A tryptophan set in a helix, with other aromatic residues and methionines for company, marks this site on bacterial L-rhamnose 1-epimerase. The site also takes in a helical surface rich in alanine. The binder is a helical miniprotein of 63 residues. Nothing described here comes from a binding experiment: structures and effects alike are computed predictions.

Target sequence: MFQFRVRPDRLDEYARRHAEVWPEMLRALHETGWENYSIFTRPDGLVVGYFETEDLDAAQAGMAAREVNARWQAEMAEFFDGAGPDAEMDQLTEVFHLETQLAAAEAADAGAAVGHATDRADQADQD

Starting binder: QSPFEIAIRRIREMISEGDRDYLKASAITAEALRLLAENPDDPYAPELKRDLRALIKYMFHYQ

The predicted pose of the binder on its target:
């Protein structure tokens, strides 16, 4: 999960461009391992992205290697003002995931009944 | 000079020169990924991975 800022006066156009993402771009995201990817906006220009992947480094590098992504990045450059190499994207830490905790709780209940069931590793530890 | 050393140099030059050519960056990244896939045990593979991560962060736009 990550966040960055778009110029607030360009936010409506930013959102409109994301309603009609190029099919080649959509396929590239899927092929490089981006799953359940959603983008959310706030009127002050905050943008939050959420996606799931089996390997974050591979997903990011895979997209960075696609020519369609280079073309998309060039199209999106106008929405970011004063951005330096490290200007914008904050990776956010997951602190709660319902299904992971529920599955662990249910496995623990079954393990107490059986006496030696193996607890599943917690997926909240990603990266 | 091995292809790994060349790829690492291209990455470092792009960053040090402030180059923001997205097409050039994508080509450099694609070559680096190919080298890593074909020669995963190359002595330079860990260094290339580190420099590639830096290039991706340097290029800024996520999506």
């Amino acid at each position: 999960m990550f966040q960055f800022r778009v110029r607030p006066d360009r936010l409506d156009e930013y959102a409109r461009r994301h309603a009609e993402v190029w099919p080649e771009m959509l396929r590239a995201l899927h092929e490089t391992g981006w799953e359940n990817y959603s983008i959310f906006t706030r009127p002050d220009g905050l943008v939050v992205g959420y996606f799931e992947t089996e390997d974050l480094d591979a997903a990011q590098a895979g997209m960075a290697a696609r020519e369609v992504n280079a073309r998309w990045q060039a199209e999106m450059a106008e929405f970011f003002d004063g951005a330096g190499p490290d200007a914008e994207m904050d990776q956010l830490t997951e602190v709660f995931h319902l299904e992971t905790q529920l599955a662990a709780a249910e496995a623990a209940d079954a393990g107490a009944a059986v006496g030696h069931a193996t607890d599943r590793a917690d997926q909240a530890d990603q990266d | 000079q091995s292809p790994f050393e060349i790829a690492i140099r291209r990455i470092r030059e792009m960053i040090s020169e402030g180059d923001r050519d997205y097409l050039k960056a994508s080509a450099i990244t694609a070559e680096a990924l190919r080298l890593l896939a074909e020669n995963p045990d190359d002595p330079y593979a860990p260094e290339l991975k580190r420099d590639l991560r830096a290039l991706i962060k340097y290029m800024f736009h996520y999506q």

Each variant carries one substitution in the binder and is compared with the parent sequence, the best design up to that point.

S26W replaces a serine in the binder's second helix that rests against target A65. The variant ranks worse and has no reliable modelled pose. Alanine leaves a helix surface shallow, and there is probably too little room here for an indole.

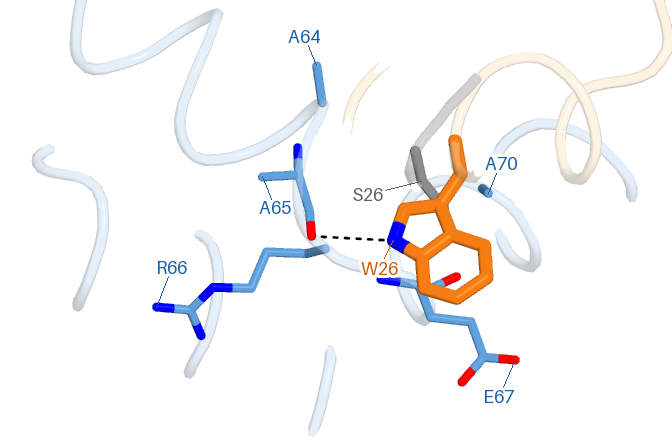
S26W near target A64, A65 and E67, with the old side chain gray, the new one orange and target residues blue. Each close-up shows one of several predicted models, with close polar atoms joined by dashes; some don't hold up in repeat predictions, and the text doesn't count them.

In the third helix, I56M changes an isoleucine that lies on target A61 and A64. Predicted binding is reduced, and the binder's placement becomes uncertain. A compact, branched side chain may cover these methyl groups better than a long, flexible one.

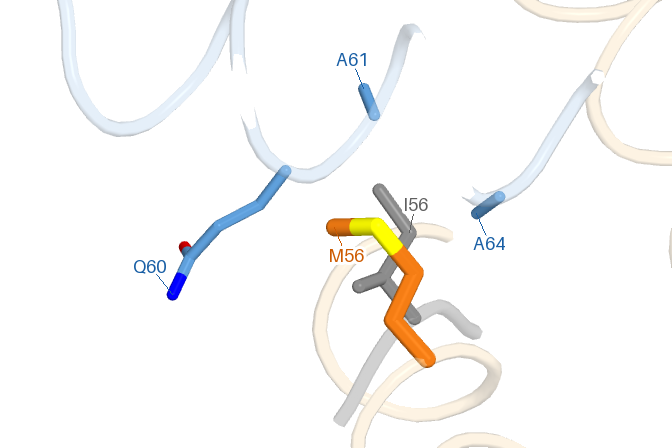
I56M with target Q60, A61 and A64.

L23F puts a ring in place of a second-helix leucine touching target E67 and A70. Predicted binding is essentially unchanged, so the leucine stays. Phenylalanine keeps these partners and reaches target R71, while binder Y58 loses contact with target P85. The gains and losses may simply cancel.

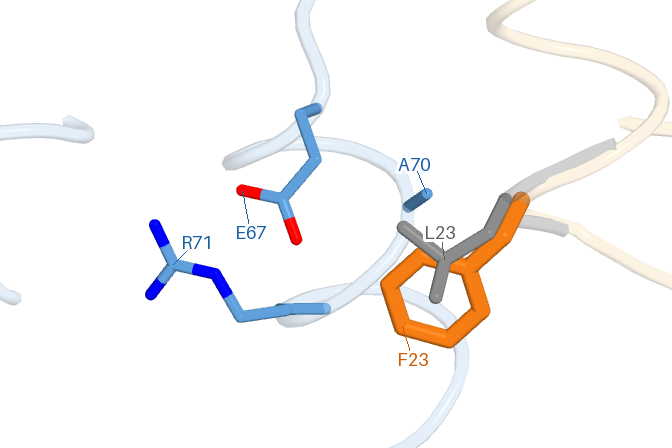
L23F with target E67, A70 and R71.

The same exchange farther along that helix, L33F, alters a leucine that meets target A61. This variant comes out behind in the prediction, with no dependable pose. The rigid ring may fit poorly where the target's backbone lies so near the surface.

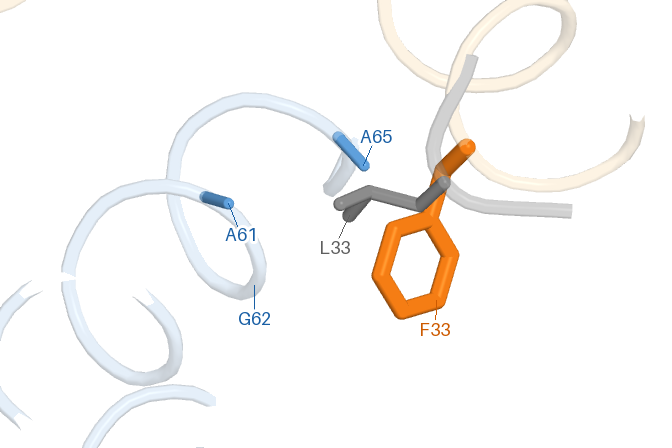
L33F with target A61, G62 and A65.

H61L acts on the binder's C-terminal tail, where histidine contacts target Q73 and F80 and forms a backbone hydrogen bond with Q73. The variant ranks about level and is not kept. Leucine only grazes target Q73, A83 and M89, which suggests that histidine's contacts contribute little in this arrangement of the tail.

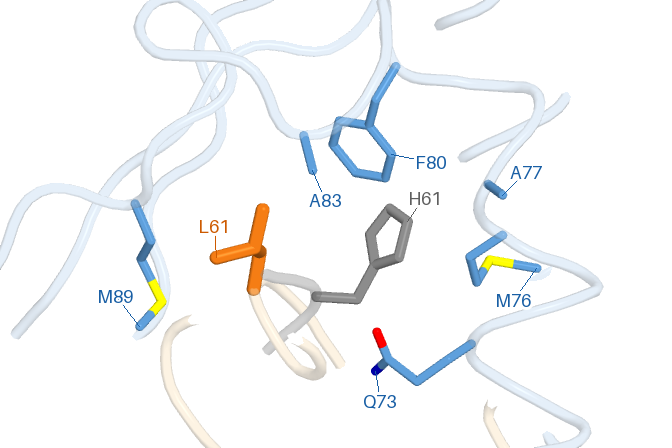
H61L with target Q73, F80, A83 and M89.

I56K brings a charge to the isoleucine covering target A61 and A64. It is predicted to weaken binding, and no trustworthy pose emerges. Lysine, like methionine, is long and unbranched, so shape could explain both results, with the burial of an amine as a possible added cost.

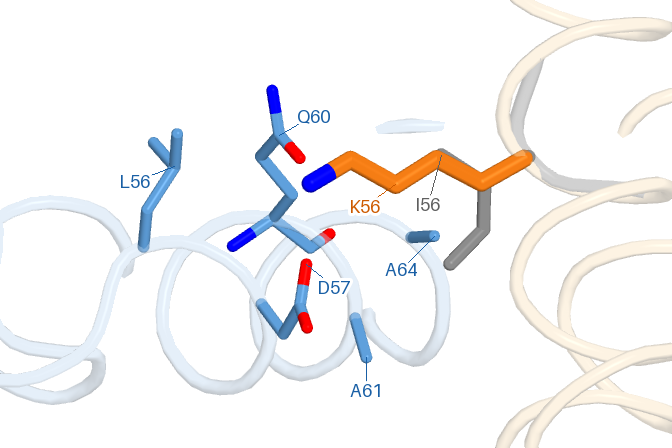
I56K overlaid on the parent's pose, with target D57, A61 and A64.

Y22K exchanges a second-helix tyrosine that spreads over target A70, Q73 and A74. The variant is inferior by the score, and its position on the target is unresolved. A narrow, charged chain presumably cannot replace the broad face of the ring.

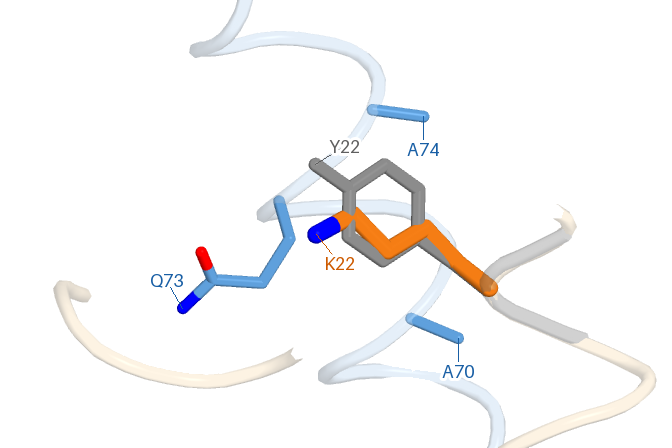
Y22K with target A70, Q73 and A74.

S26L gives the serine against target A65 an aliphatic replacement. Predicted binding is reduced, again without a well-defined pose. Leucine is much smaller than tryptophan but may still be too large for this gap.

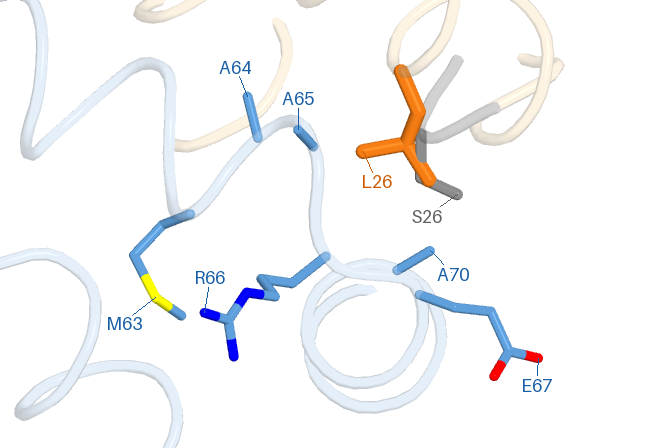
S26L with target A64, A65 and E67.

L52V shortens a third-helix leucine that has no persistent contact with the target. The prediction hardly moves, and the parent is retained. Valine just brushes target A61, consistent with a position on the margin of the interface.

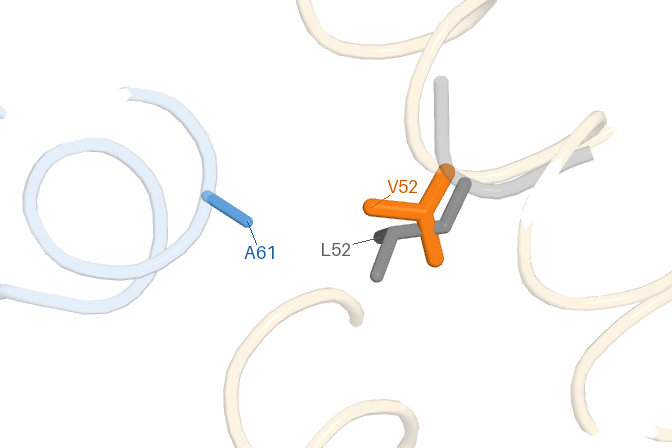
L52V with target A61.

Q63V changes the binder's terminal glutamine, which lies among target M25, Y37 and W72 and hydrogen-bonds to target N69. The variant comes out ahead in the prediction and becomes the parent sequence. Valine keeps the packing partners, adds target L29 and gives up the bond to N69, while its backbone bonds to target H18. This largely nonpolar pocket seems better served by a compact hydrocarbon than by an amide.

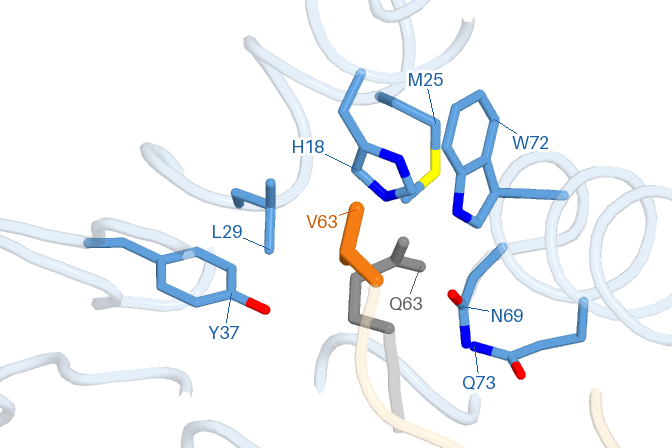
Q63V with target H18, M25, L29, Y37 and W72.

On this new parent, S26D places an acid at the serine facing target A65. The variant ranks far worse and cannot be positioned reliably. Every replacement tried here is larger than serine, which points to crowding. A carboxylate may also pay for shedding its water and for approaching target E67.

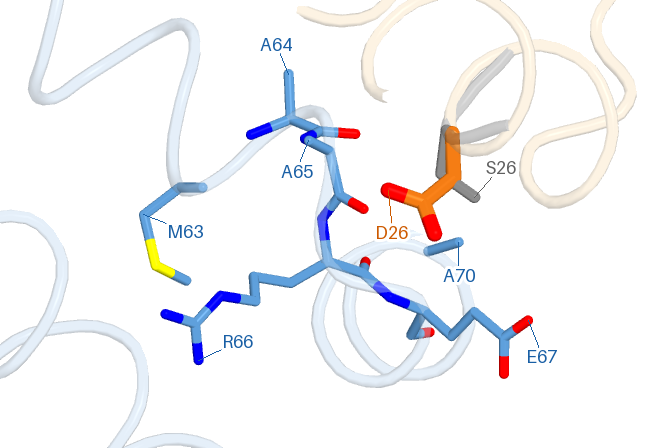
S26D overlaid on the parent's pose, with target A64, A65 and E67.

R53M replaces a third-helix arginine that lies against target D57 and forms a salt bridge with it. Predicted binding is improved, and the substitution is carried forward. Methionine still touches D57, without the ion pair. The contacts do not explain the gain, although exposed salt bridges often contribute little because water competes for both charges.

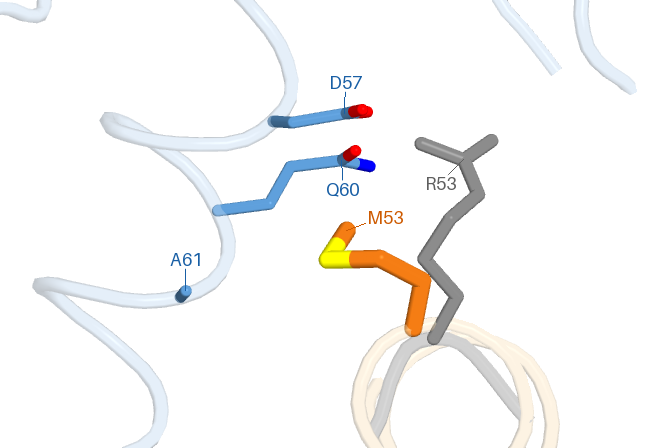
R53M with target D57, Q60 and A61.

F60M, in the tail, exchanges a phenylalanine resting on target A64 and Q73. The variant is superior by the score and takes over as parent. Methionine lies against target E88 instead, and its neighbours rearrange. Binder H61 trades target F80 and its backbone bond with Q73 for contact with A64 and a hydrogen bond to N69. Binder Y62 reaches target F4, while binder Y22 leaves target A74. The benefit may come from this resettling of the tail more than from methionine's own contact.

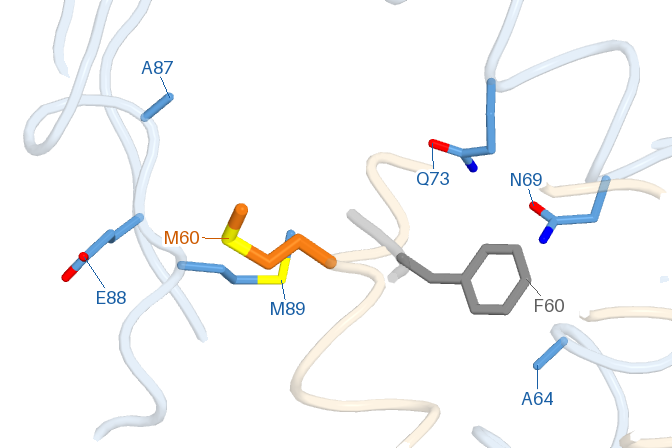
F60M with target A64, N69, Q73 and E88.

T29Y enlarges a second-helix threonine seated on target A61, A64 and A65. It is predicted to weaken binding greatly, and no convincing pose is found. Threonine already reaches across this flat patch, so a tyrosine would probably hold the helices apart.

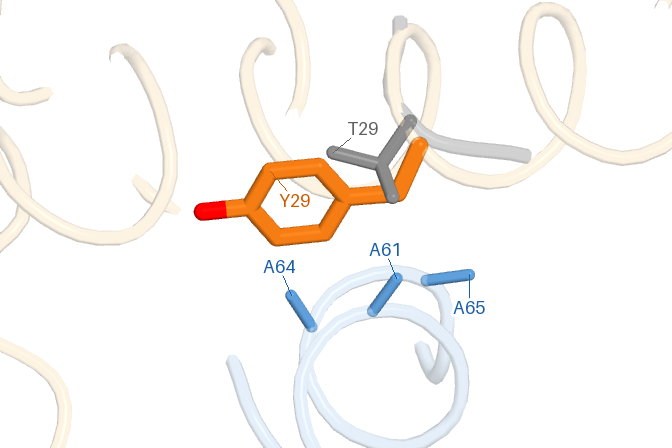
T29Y overlaid on the parent's pose, with target A61, A64 and A65.

H61W replaces the tail histidine, which now touches target A64 and hydrogen-bonds to target N69. The variant falls far behind in the prediction. Tryptophan contacts target A64, N69 and Q73 but lacks the hydrogen bond. Since leucine was tolerated, albeit in an earlier parent, bulk may matter as much as the missing bond.

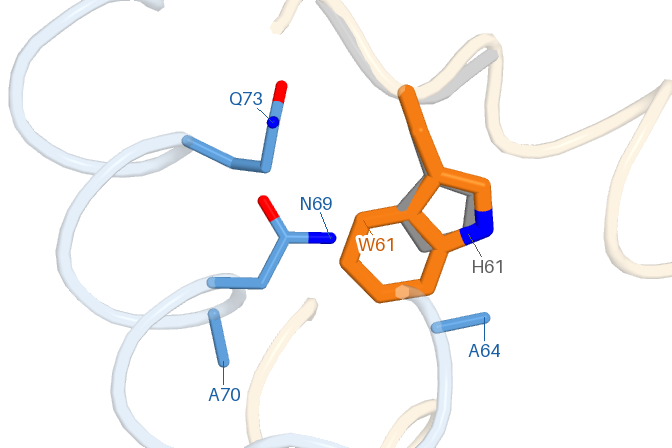
H61W with target A64, N69 and Q73.

Y62F removes the hydroxyl from a tail tyrosine that sits among target F4, F80 and M89. This residue hydrogen-bonds to the backbone of target A87 and makes backbone bonds with target W72 and Q73. Predicted binding is about the same, and tyrosine is retained. Phenylalanine preserves the packing and the bond to Q73 but loses those to A87 and W72. The ring appears to matter more than its hydroxyl.

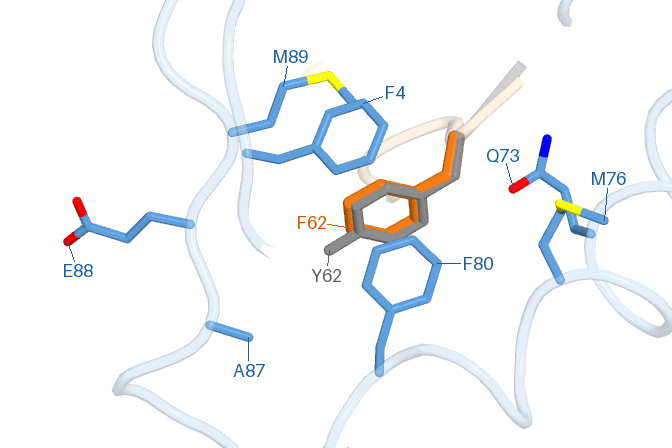
Y62F with target F4, Q73, F80, A87 and M89.

Y22L substitutes an aliphatic side chain for the tyrosine, which in this parent covers target A70 and Q73. The variant ranks far worse. Leucine touches these residues and target A74 too, while binder Y62 loses its backbone bond to target W72. Hydrophobic contact alone seems insufficient, and a flat ring may help to seat the binder.

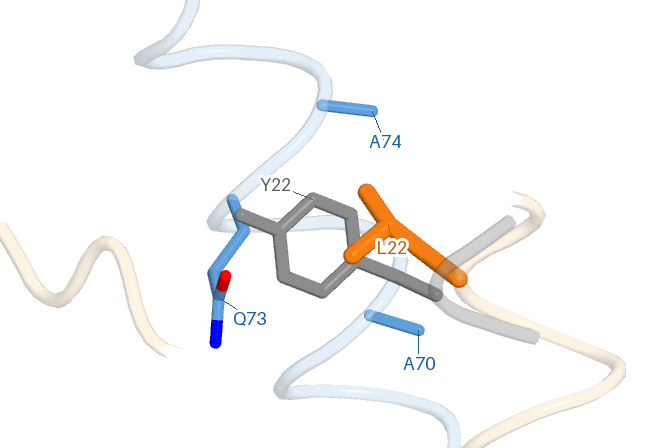
Y22L with target A70, Q73 and A74.

Y22H offers a smaller ring in place of the same tyrosine over target A70 and Q73. Predicted binding is reduced, though less severely than with leucine. Histidine keeps the same partners, so their identity does not account for the loss. Together with the lysine and leucine variants, this suggests a preference for tyrosine's larger aromatic surface.

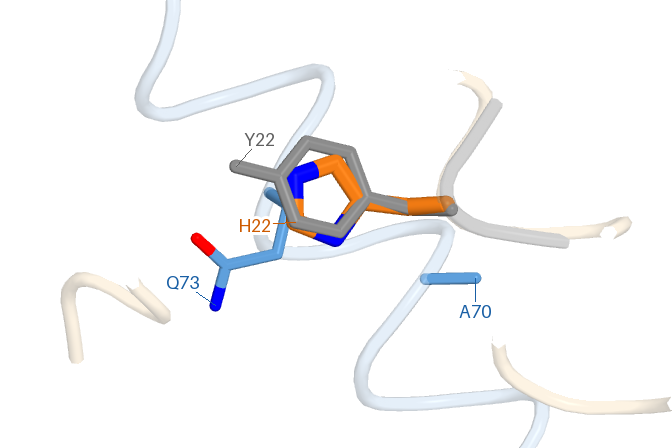
Y22H with target A70 and Q73.

V63S makes the terminal residue small and polar. In the current parent, valine nestles against target L29 and W34, with backbone hydrogen bonds to target H18 and W72. The variant is far inferior by the score. Serine retains those bonds but leaves L29 and W34 for target F80, and binder Y62 loses its backbone bond to target W72. As the comparison with glutamine also suggests, the pocket appears to favor a nonpolar occupant.

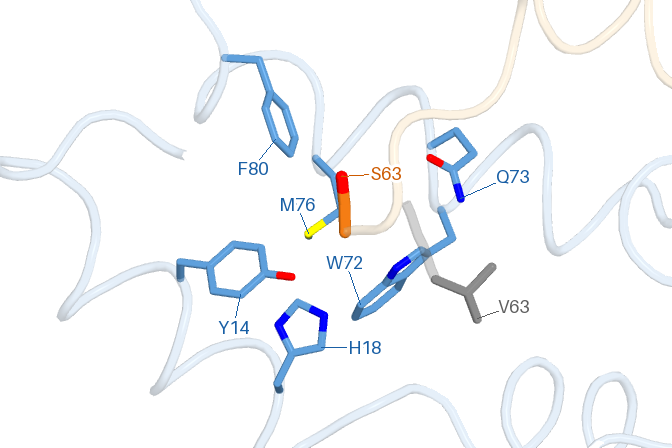
V63S with target H18, W72 and F80, the parent binder overlaid on the new pose.

The best design overall combines R53M, F60M and Q63V. It ranks far better than the starting binder, and its interface is predicted with confidence.

Final binder: QSPFEIAIRRIREMISEGDRDYLKASAITAEALRLLAENPDDPYAPELKRDLMALIKYMMHYV

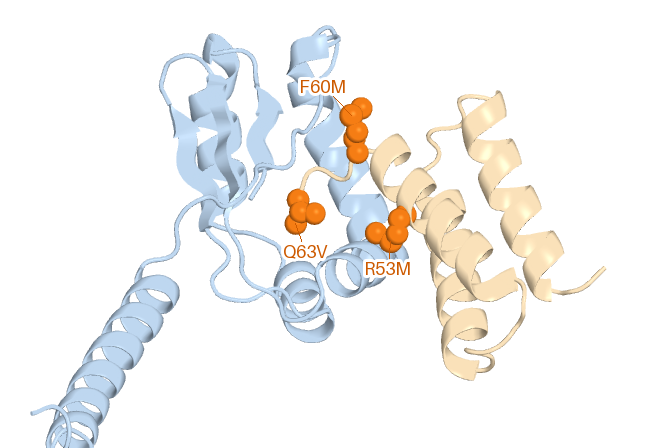
The final complex, with the target pale blue, the binder pale orange and side chains that differ from the start as orange spheres.

On the alanine-rich surface of target A61, A64 and A65, the predictions favor a close fit: small side chains such as binder S26 and T29, supported by the branched aliphatics L33 and I56. Bulkier, longer or charged replacements are best avoided there. Over target A70 and Q73, they favor the broad ring of binder Y22 above lysine, leucine or histidine. Binder positions 23 and 52 tolerate the hydrophobic exchanges tried, and at binder position 53 methionine is preferred to a salt bridge with target D57.

In the binder's tail, the predictions favor methionine over phenylalanine at position 60 and a side chain less bulky than tryptophan at 61. Position 62 accepts either tyrosine or phenylalanine against target F4, F80 and M89. At position 63 they favor valine over polar residues, with its side chain against target L29 and W34 and its backbone bonded to target H18 and W72.